Engineer: The target is YceD, the large ribosomal RNA subunit accumulation protein from Pseudomonadota: MDSTIDTLELARTGATVSGEFAVARLQRLATLLAAPEGMARWTLRAWRVKRAQGSADDFMMLTVDAQVRLACVRCLEPVAAALAVERAYRLVADEAQAERLDLDDAQYDVLVGGRRFDLAGLVEDELIMALPATPHHERCELPAGAAGGAGGSDRAAGEEAGAPDDGAGRPHPFAALRRLRGGNDEAGS

The starting design is a 63-residue minibinder: QLKAERAAREFLDFYPKIILVLRALKGEGEPYRRNYIERRIRRMFRRVPRELQEDIRERARRQ

This is the structural model for those sequences.
């Protein structure tokens, strides 16, 4: 119930709302943590800017703060990580508008707004994207006998387990990169 | 130059997290949420200098 909001009403009124989600209830995020503990505290502001032709543009600003525990890449024991998100969005009515506006290199990420917008899903996505790639203690000691097995500190992630067998993931990690149209570097592979 | 290198490093740090997000969305994700994530990746990649973009694409092809 508290996980959805009406972005149209929020932008119309220029309101600010805030709340928190238990990390344990953000299940996608929780599966990536050493322990599913803590709270994600969020604040959402929305506003509307009128255009000359009687239409309007809706925007919102999200901040999220959470303290989570991740497995240290060196010693595998939990390490605290403070996550902070501050992002602004332009709200549009449908995906076609979102795609057009994204191409304009706007300063805002583009989201499709609505009367039952999934705020918890957005907060969870943003927290996942805010996770440090290599969580580690500033100083820690390797567990006895673990030095040989941990070759996973490899900086060249490309040597990691075969890409075609990327776990249960159907979408290959680089599938999203194929949609990147960068000038002349796509002649053929 | 330092900005260009920083942008590329930020993307390479970000990319493993995108893999995790995409895996977490598998089987239960909504198309609209996946579309936002893909747009986000495209925006991050566009900030990377073109010379480094070619290196990243080459690295992706080897996988």
């Amino acid at each position: 119930m508290d996980s959805t909001i009406d972005t149209l009403e929020l932008a119309r009124t220029g309101a600010t709302v805030s709340g928190e989600f238990a990390v344990a209830r953000l299940q996608r995020l929780a599966t990536l943590l050493a322990a599913p503990e803590g709270m994600a505290r969020w604040t959402l502001r929305a506003w509307r800017v009128k255009r000359a032709q009687g239409s309007a543009d809706d925007f919102m600003m999200l901040t999220v703060d959470a303290q989570v525990r991740l497995a240290c890449v060196r010693c595998l024991e939990p390490v605290a990580a403070a996550l902070a998100v501050e992002r602004a969005y332009r709200l549009v009515a449908d995906e076609a508008q979102a795609e057009r506006l994204d191409l304009d290199d706007a300063q805002y990420d583009v989201l499709v707004g609505g009367r039952r917008f999934d705020l918890a899903g957005l907060v969870e996505d943003e927290l996942i994207m805010a996770l440090p790639a290599t969580p580690h203690h500033e100083r820690c000691e390797l567990p006895a006998g673990a030095a040989g097995g941990a070759g996973g500190s490899d900086r060249a992630a490309g040597e990691e387990a075969g890409a075609p067998d990327d776990g249960a993931g159907r979408p290959h990690p680089f599938a999203a990169l194929r949609r990147l149209r960068g000038g002349n570097d796509e002649a053929g592979s | 130059q330092l900005k260009a290198e920083r942008a590329a490093r930020e993307f390479l740090d970000f990319y493993p997290k995108i893999i995790l997000v995409l895996r977490a969305l598998k089987g239960e994700g909504e198309p609209y949420r996946r579309n936002y994530i893909e747009r986000r990746i495209r925006r991050m990649f566009r900030r990377v200098p073109r010379e480094l973009q070619e290196d990243i694409r080459e690295r992706a092809r080897r996988q």

Where does it sit?

Analyst: Binder helix 1 lies against target R28, L32, I128 and M129. Helix 2 brings Y36 and a row of arginines to an acidic surface that includes target E95, E99, D102, D109 and E126. All structures and outcomes here are computed, so experiments could show something different.

Engineer: How does E38D/R39W/R42T/R59Y compare with the start, our initial reference?

Analyst: It ranks lower and is set aside. In the reference, binder R39 forms salt bridges with target E95 and E99, and binder R42 with target E99 and D102, while positions 38 and 59 have no lasting contacts. The candidate cannot be placed reliably on the target. Losing positive charge beside an acidic patch is a plausible cause, though no replacement is isolated.

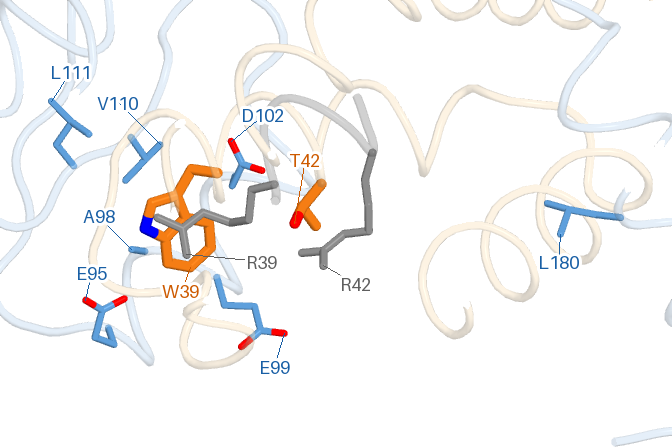
R39W and R42T near target E95, E99 and D102, with old side chains gray, new ones orange and target residues blue. Dashes in these pictures mark polar contacts in a single prediction; some don't hold up in repeat predictions, and the text doesn't count them.

Engineer: What about A24S, in helix 1?

Analyst: It comes out ahead in the prediction and becomes the reference. Alanine rests against target R28; serine keeps that contact and adds a hydrogen bond, as suits a small hydroxyl beside an arginine. That may explain the gain, but the binder also shifts, bringing its I56 onto target F174 while its R33 stops packing against target D125.

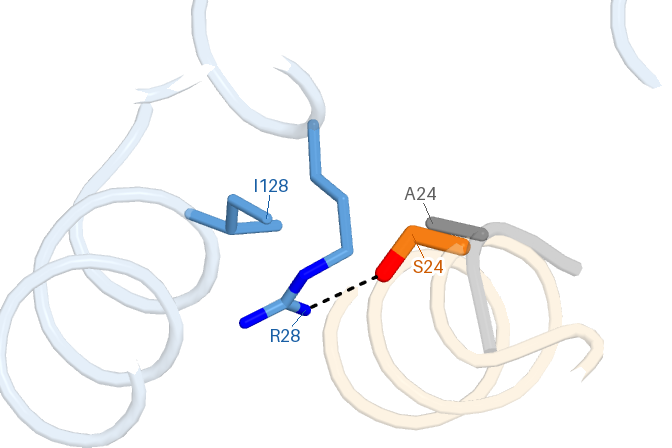
A24S with target R28 and I128.

Engineer: And Y32I, in helix 2?

Analyst: This is predicted to be beneficial and is carried forward. Tyrosine lies against target E95 and V112, whereas isoleucine, in an adjusted pose, keeps only V112. A compact aliphatic side chain may suit that valine better than a large ring with a polar tip.

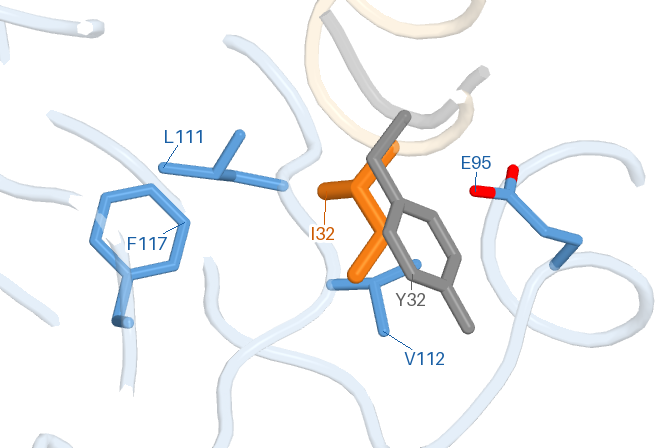
Y32I with target E95, L111, V112 and F117.

Engineer: What does Y15L do in helix 1?

Analyst: It is predicted to be neutral, so tyrosine stays. Position 15 trades target F174 for neighboring P173. As the binder moves, its R59 meets target F174 and its R43 packs against target D102. The exchange seems to be an even one.

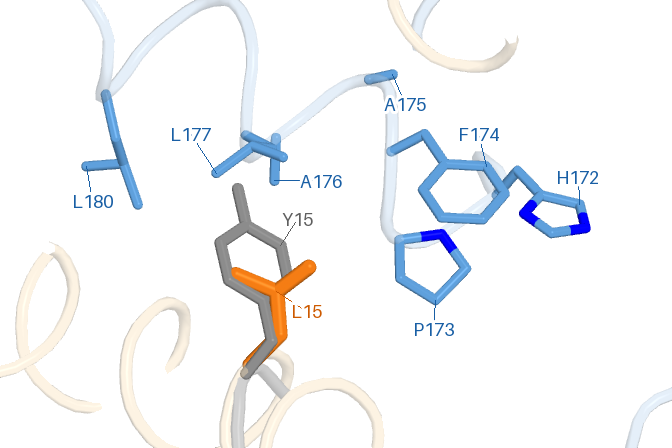
Y15L with target P173, F174 and L177.

Engineer: How does P31R fare in helix 2?

Analyst: It ranks higher and joins the reference. Proline and arginine each only graze target E95, so direct contacts don't explain it. Arginine may suit the helix or the acidic surroundings better. In the altered pose, binder K17 gains a hydrogen bond to the backbone of target M129, and binder R43 settles against target D102.

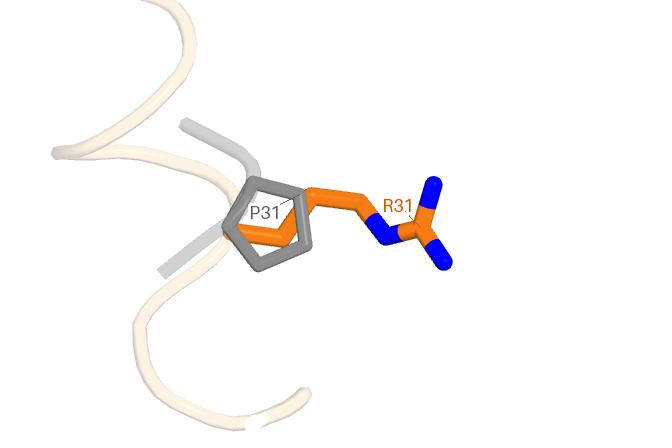
P31R, with no target residue near enough to draw.

Engineer: And D55E, in helix 3?

Analyst: It ranks about level and is not kept. The pose changes, but neither acid holds a target contact, and the longer side chain carries the same charge.

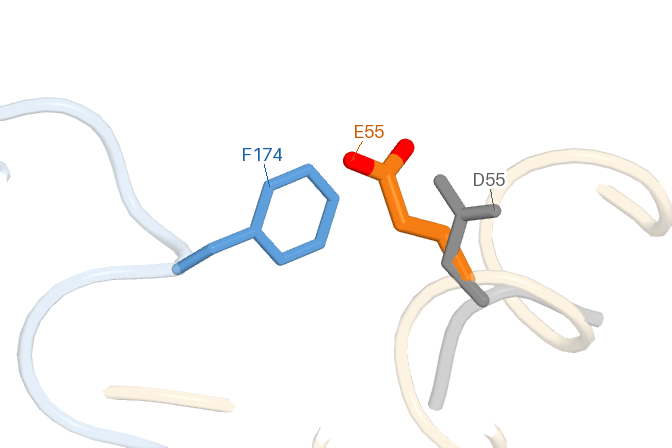
D55E with target F174, the old binder overlaid on the new pose.

Engineer: What about I56V next door?

Analyst: The prediction is neutral, leaving the reference unchanged. Isoleucine reaches target F174 and L177, and the shorter valine loses them. The repositioned binder places its I19 on target P173, which may compensate, although its K17 gives up the backbone hydrogen bond to target M129.

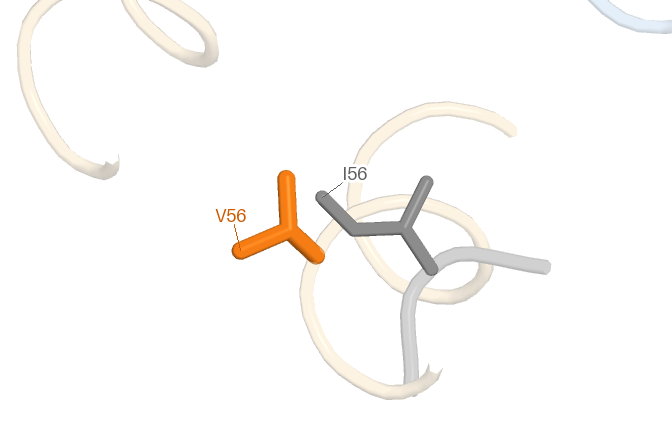
I56V, with the old binder overlaid on the new pose and no target residue in drawing range.

Engineer: What happens with R59A, also in helix 3?

Analyst: It comes out behind in the prediction, so arginine remains. Neither side chain engages the target consistently, and the contacts offer no explanation.

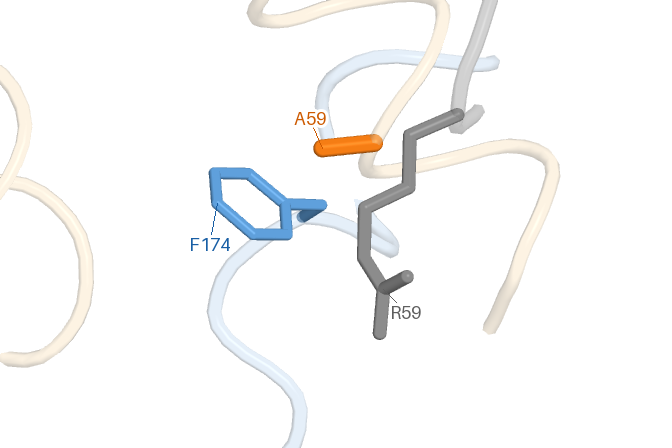
R59A with target F174, the old binder overlaid on the new pose.

Engineer: How about I18A, in helix 1?

Analyst: It is predicted to stabilize the complex and is adopted. Isoleucine presses against target M129, which alanine only brushes. Binder R40 also loses contact with that methionine, and binder R42 its salt bridge to target D102. Such losses don't account for a gain, though relief of crowding around the methionine is conceivable.

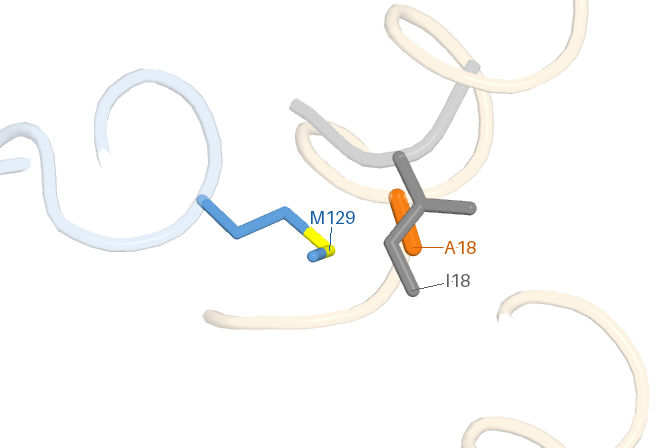
I18A with target M129.

Engineer: Where does E5S/L20I/I56V/R59I land?

Analyst: It ranks higher, and the whole set enters the reference. In helix 1, leucine at position 20 contacts target L32, while isoleucine nestles among target I128, L177 and L180, a good hydrophobic match. Binder I56 only skims target L177, and the new residues at loop position 5 and helix 3 positions 56 and 59 have no regular partners. Binder L12 also leaves target F174. L20I is the most visible explanation, but it is not tested alone.

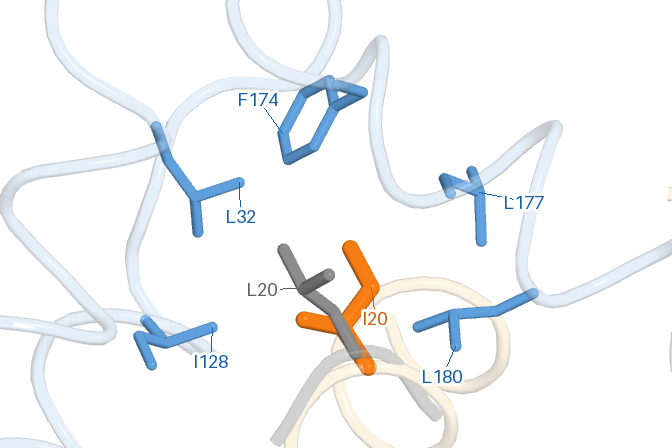
L20I with target L32, I128, L177 and L180.

Engineer: And I20E/V21I/R23K/I32A?

Analyst: This candidate is predicted to be deleterious and is dropped. Glutamate at 20 loses the hydrophobic contacts just described. Lysine at 23 loses arginine's packing and backbone hydrogen bond with target L180, and alanine at 32 gives up target V112, merely grazing E95. Isoleucine at 21 keeps valine's partners, target D125, I128 and M129. In the shifted pose, binder R33 gains a salt bridge to target E124 but leaves L122. Reduced nonpolar packing probably contributes, though the effects cannot be separated.

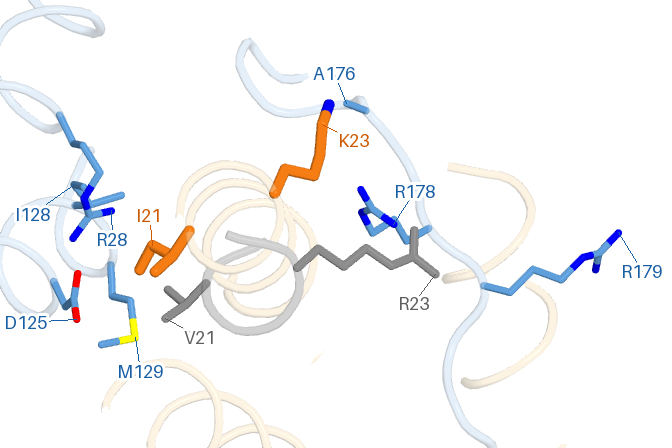
V21I and R23K with target R28, D125, I128 and M129.

Engineer: What does R46K do in helix 2?

Analyst: It comes out even in the prediction, and arginine stays. Arginine makes a salt bridge and a backbone hydrogen bond with target D102, while lysine just reaches target L103. Those bonds apparently add little, perhaps because other binder arginines already attend to that aspartate.

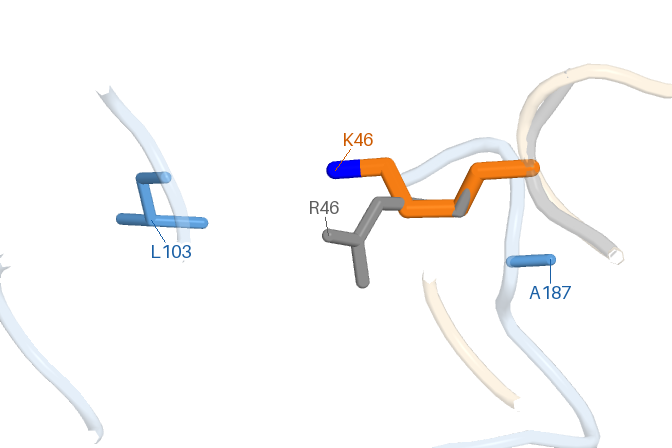
R46K with target L103 and A187, the old binder overlaid on the new pose.

Engineer: And A60L, in helix 3?

Analyst: The ranking hardly moves, so the reference stands. Alanine lightly touches target R181, and leucine finds no stable partner for its extra bulk.

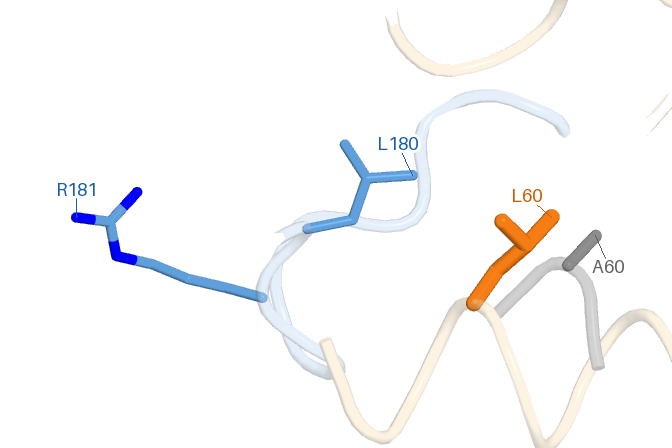
A60L with target L180 and R181.

Engineer: How does V21A/R33I/R40H/R62W fare?

Analyst: It is predicted to destabilize the complex greatly and is discarded. Binder R33 forms salt bridges with target D118 and D125 and hydrogen bonds to the backbone of G121; isoleucine retains only the packing against target L122. Histidine at 40 hydrogen bonds to target R87 but loses arginine's salt bridge to E126. Alanine at 21 keeps only target I128, and tryptophan at 62 loses a backbone hydrogen bond to target R181. The pose moves too, costing binder K17 its bond to target M129. The missing charge pairs probably matter, but no single replacement can be blamed.

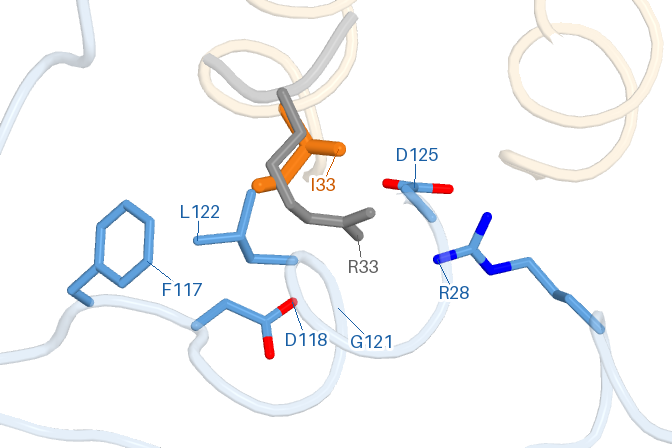
R33I with target D118, G121, L122 and D125.

Engineer: What about D13R/F14I/R40P/R42S?

Analyst: It ranks far lower, and the reference holds. Beforehand, binder D13 skims target A133, binder F14 lies on target M129, and the arginines at 40 and 42 pair with target acids. The candidate has no dependable pose, so its contacts are unknown. Proline inside helix 2 could both distort the helix and remove a salt bridge, although the other replacements may contribute.

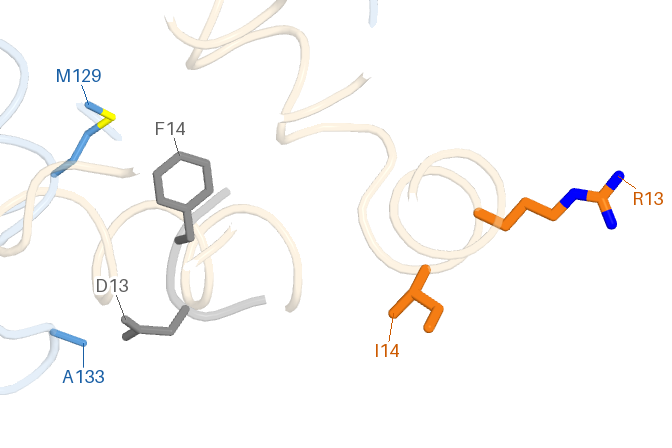
D13R and F14I with target M129 and A133, the candidate overlaid on the reference pose.

Engineer: And Q63I, at the binder's C terminus?

Analyst: It is predicted to be neutral and is left out. Glutamine rests on target R181 and hydrogen bonds to it through its own backbone. Isoleucine lies against target R178 instead, and the shift brings binder I20 onto target F174. The terminus seems to tolerate either arrangement.

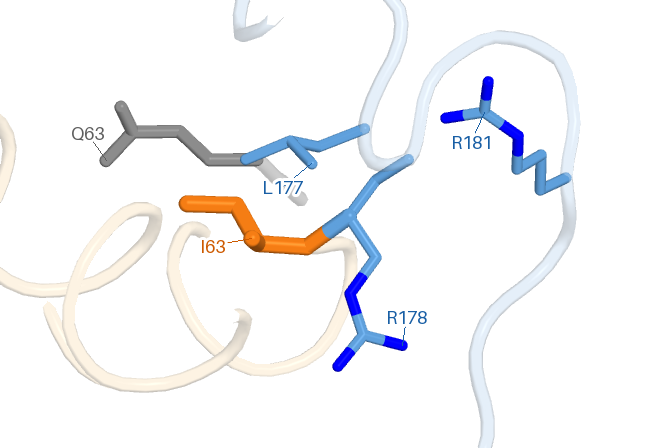
Q63I with target L177, R178 and R181.

Engineer: How about R61D, in helix 3?

Analyst: It ranks alongside the reference and is not adopted. Arginine has only glancing contact with target R181 and D185, while aspartate meets target F174 in a changed pose. Charge here appears to matter little.

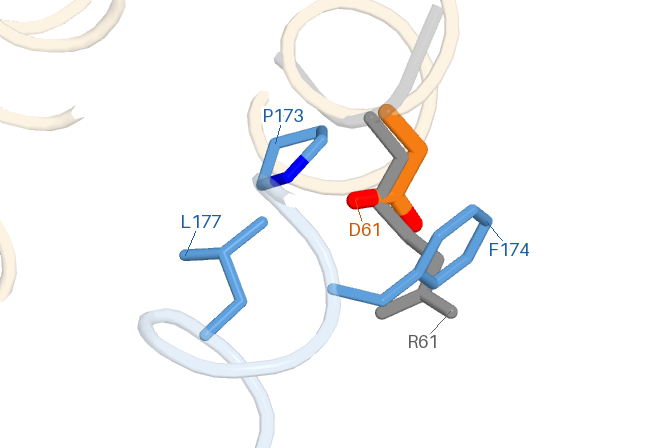
R61D with target P173, F174 and L177, the old binder overlaid on the new pose.

Engineer: What does R42N do in helix 2?

Analyst: The predicted effect is neutral, so arginine is retained. The pose shifts, and asparagine loses the salt bridges to target E99 and D102 without finding another partner. They seem dispensable, possibly because binder R39 and R46 address the same acids.

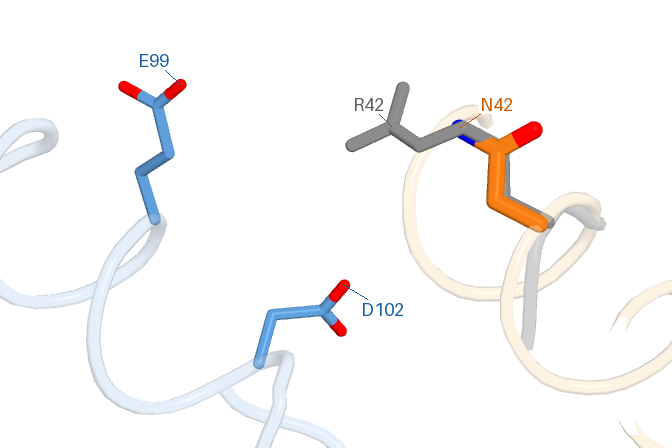
R42N with target E99 and D102.

Engineer: Which design is best overall?

Analyst: The one carrying E5S/I18A/L20I/A24S/P31R/Y32I/I56V/R59I. It ranks far higher than the start, and its interface is predicted with confidence.

Its sequence is: QLKASRAAREFLDFYPKAIIVLRSLKGEGERIRRNYIERRIRRMFRRVPRELQEDVREIARRQ

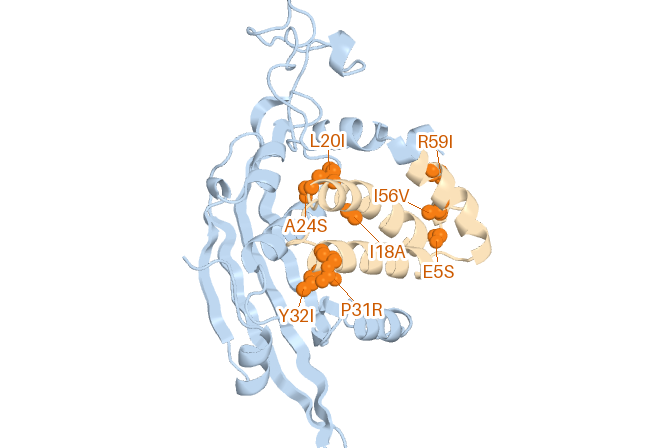
The final complex, with the target pale blue, the binder pale orange and side chains that differ from the start as orange spheres.

Engineer: So what does this target want from a binder?

Analyst: The predictions favor a basic helix 2 against the acidic surface. Binder R33 pairs with target D118 and D125, binder R39 with target E95 and E99, binder R40 with target E126, and binder R43 with target D109, though none is tested alone. Among them, binder Y36 lies against target Y89 and L111 and hydrogen bonds to E126. Isoleucine is preferred at position 32, facing target V112, and arginine over proline at 31.

On helix 1, they favor nonpolar F14, I20 and V21 against the patch formed by target I128, M129, L177 and L180, with binder K17 and R23 bonding to the target backbone. Small residues suit positions 18 and 24: alanine beside target M129 and serine beside target R28.

Binder positions 42 and 46 each tolerate a replacement, as do most positions tried near the C terminus, although alanine at 59 is disfavored. The predictions argue against combinations that strip arginine from 33, 39 or 40, put proline inside helix 2, or place an acid at 20 while trimming other packing.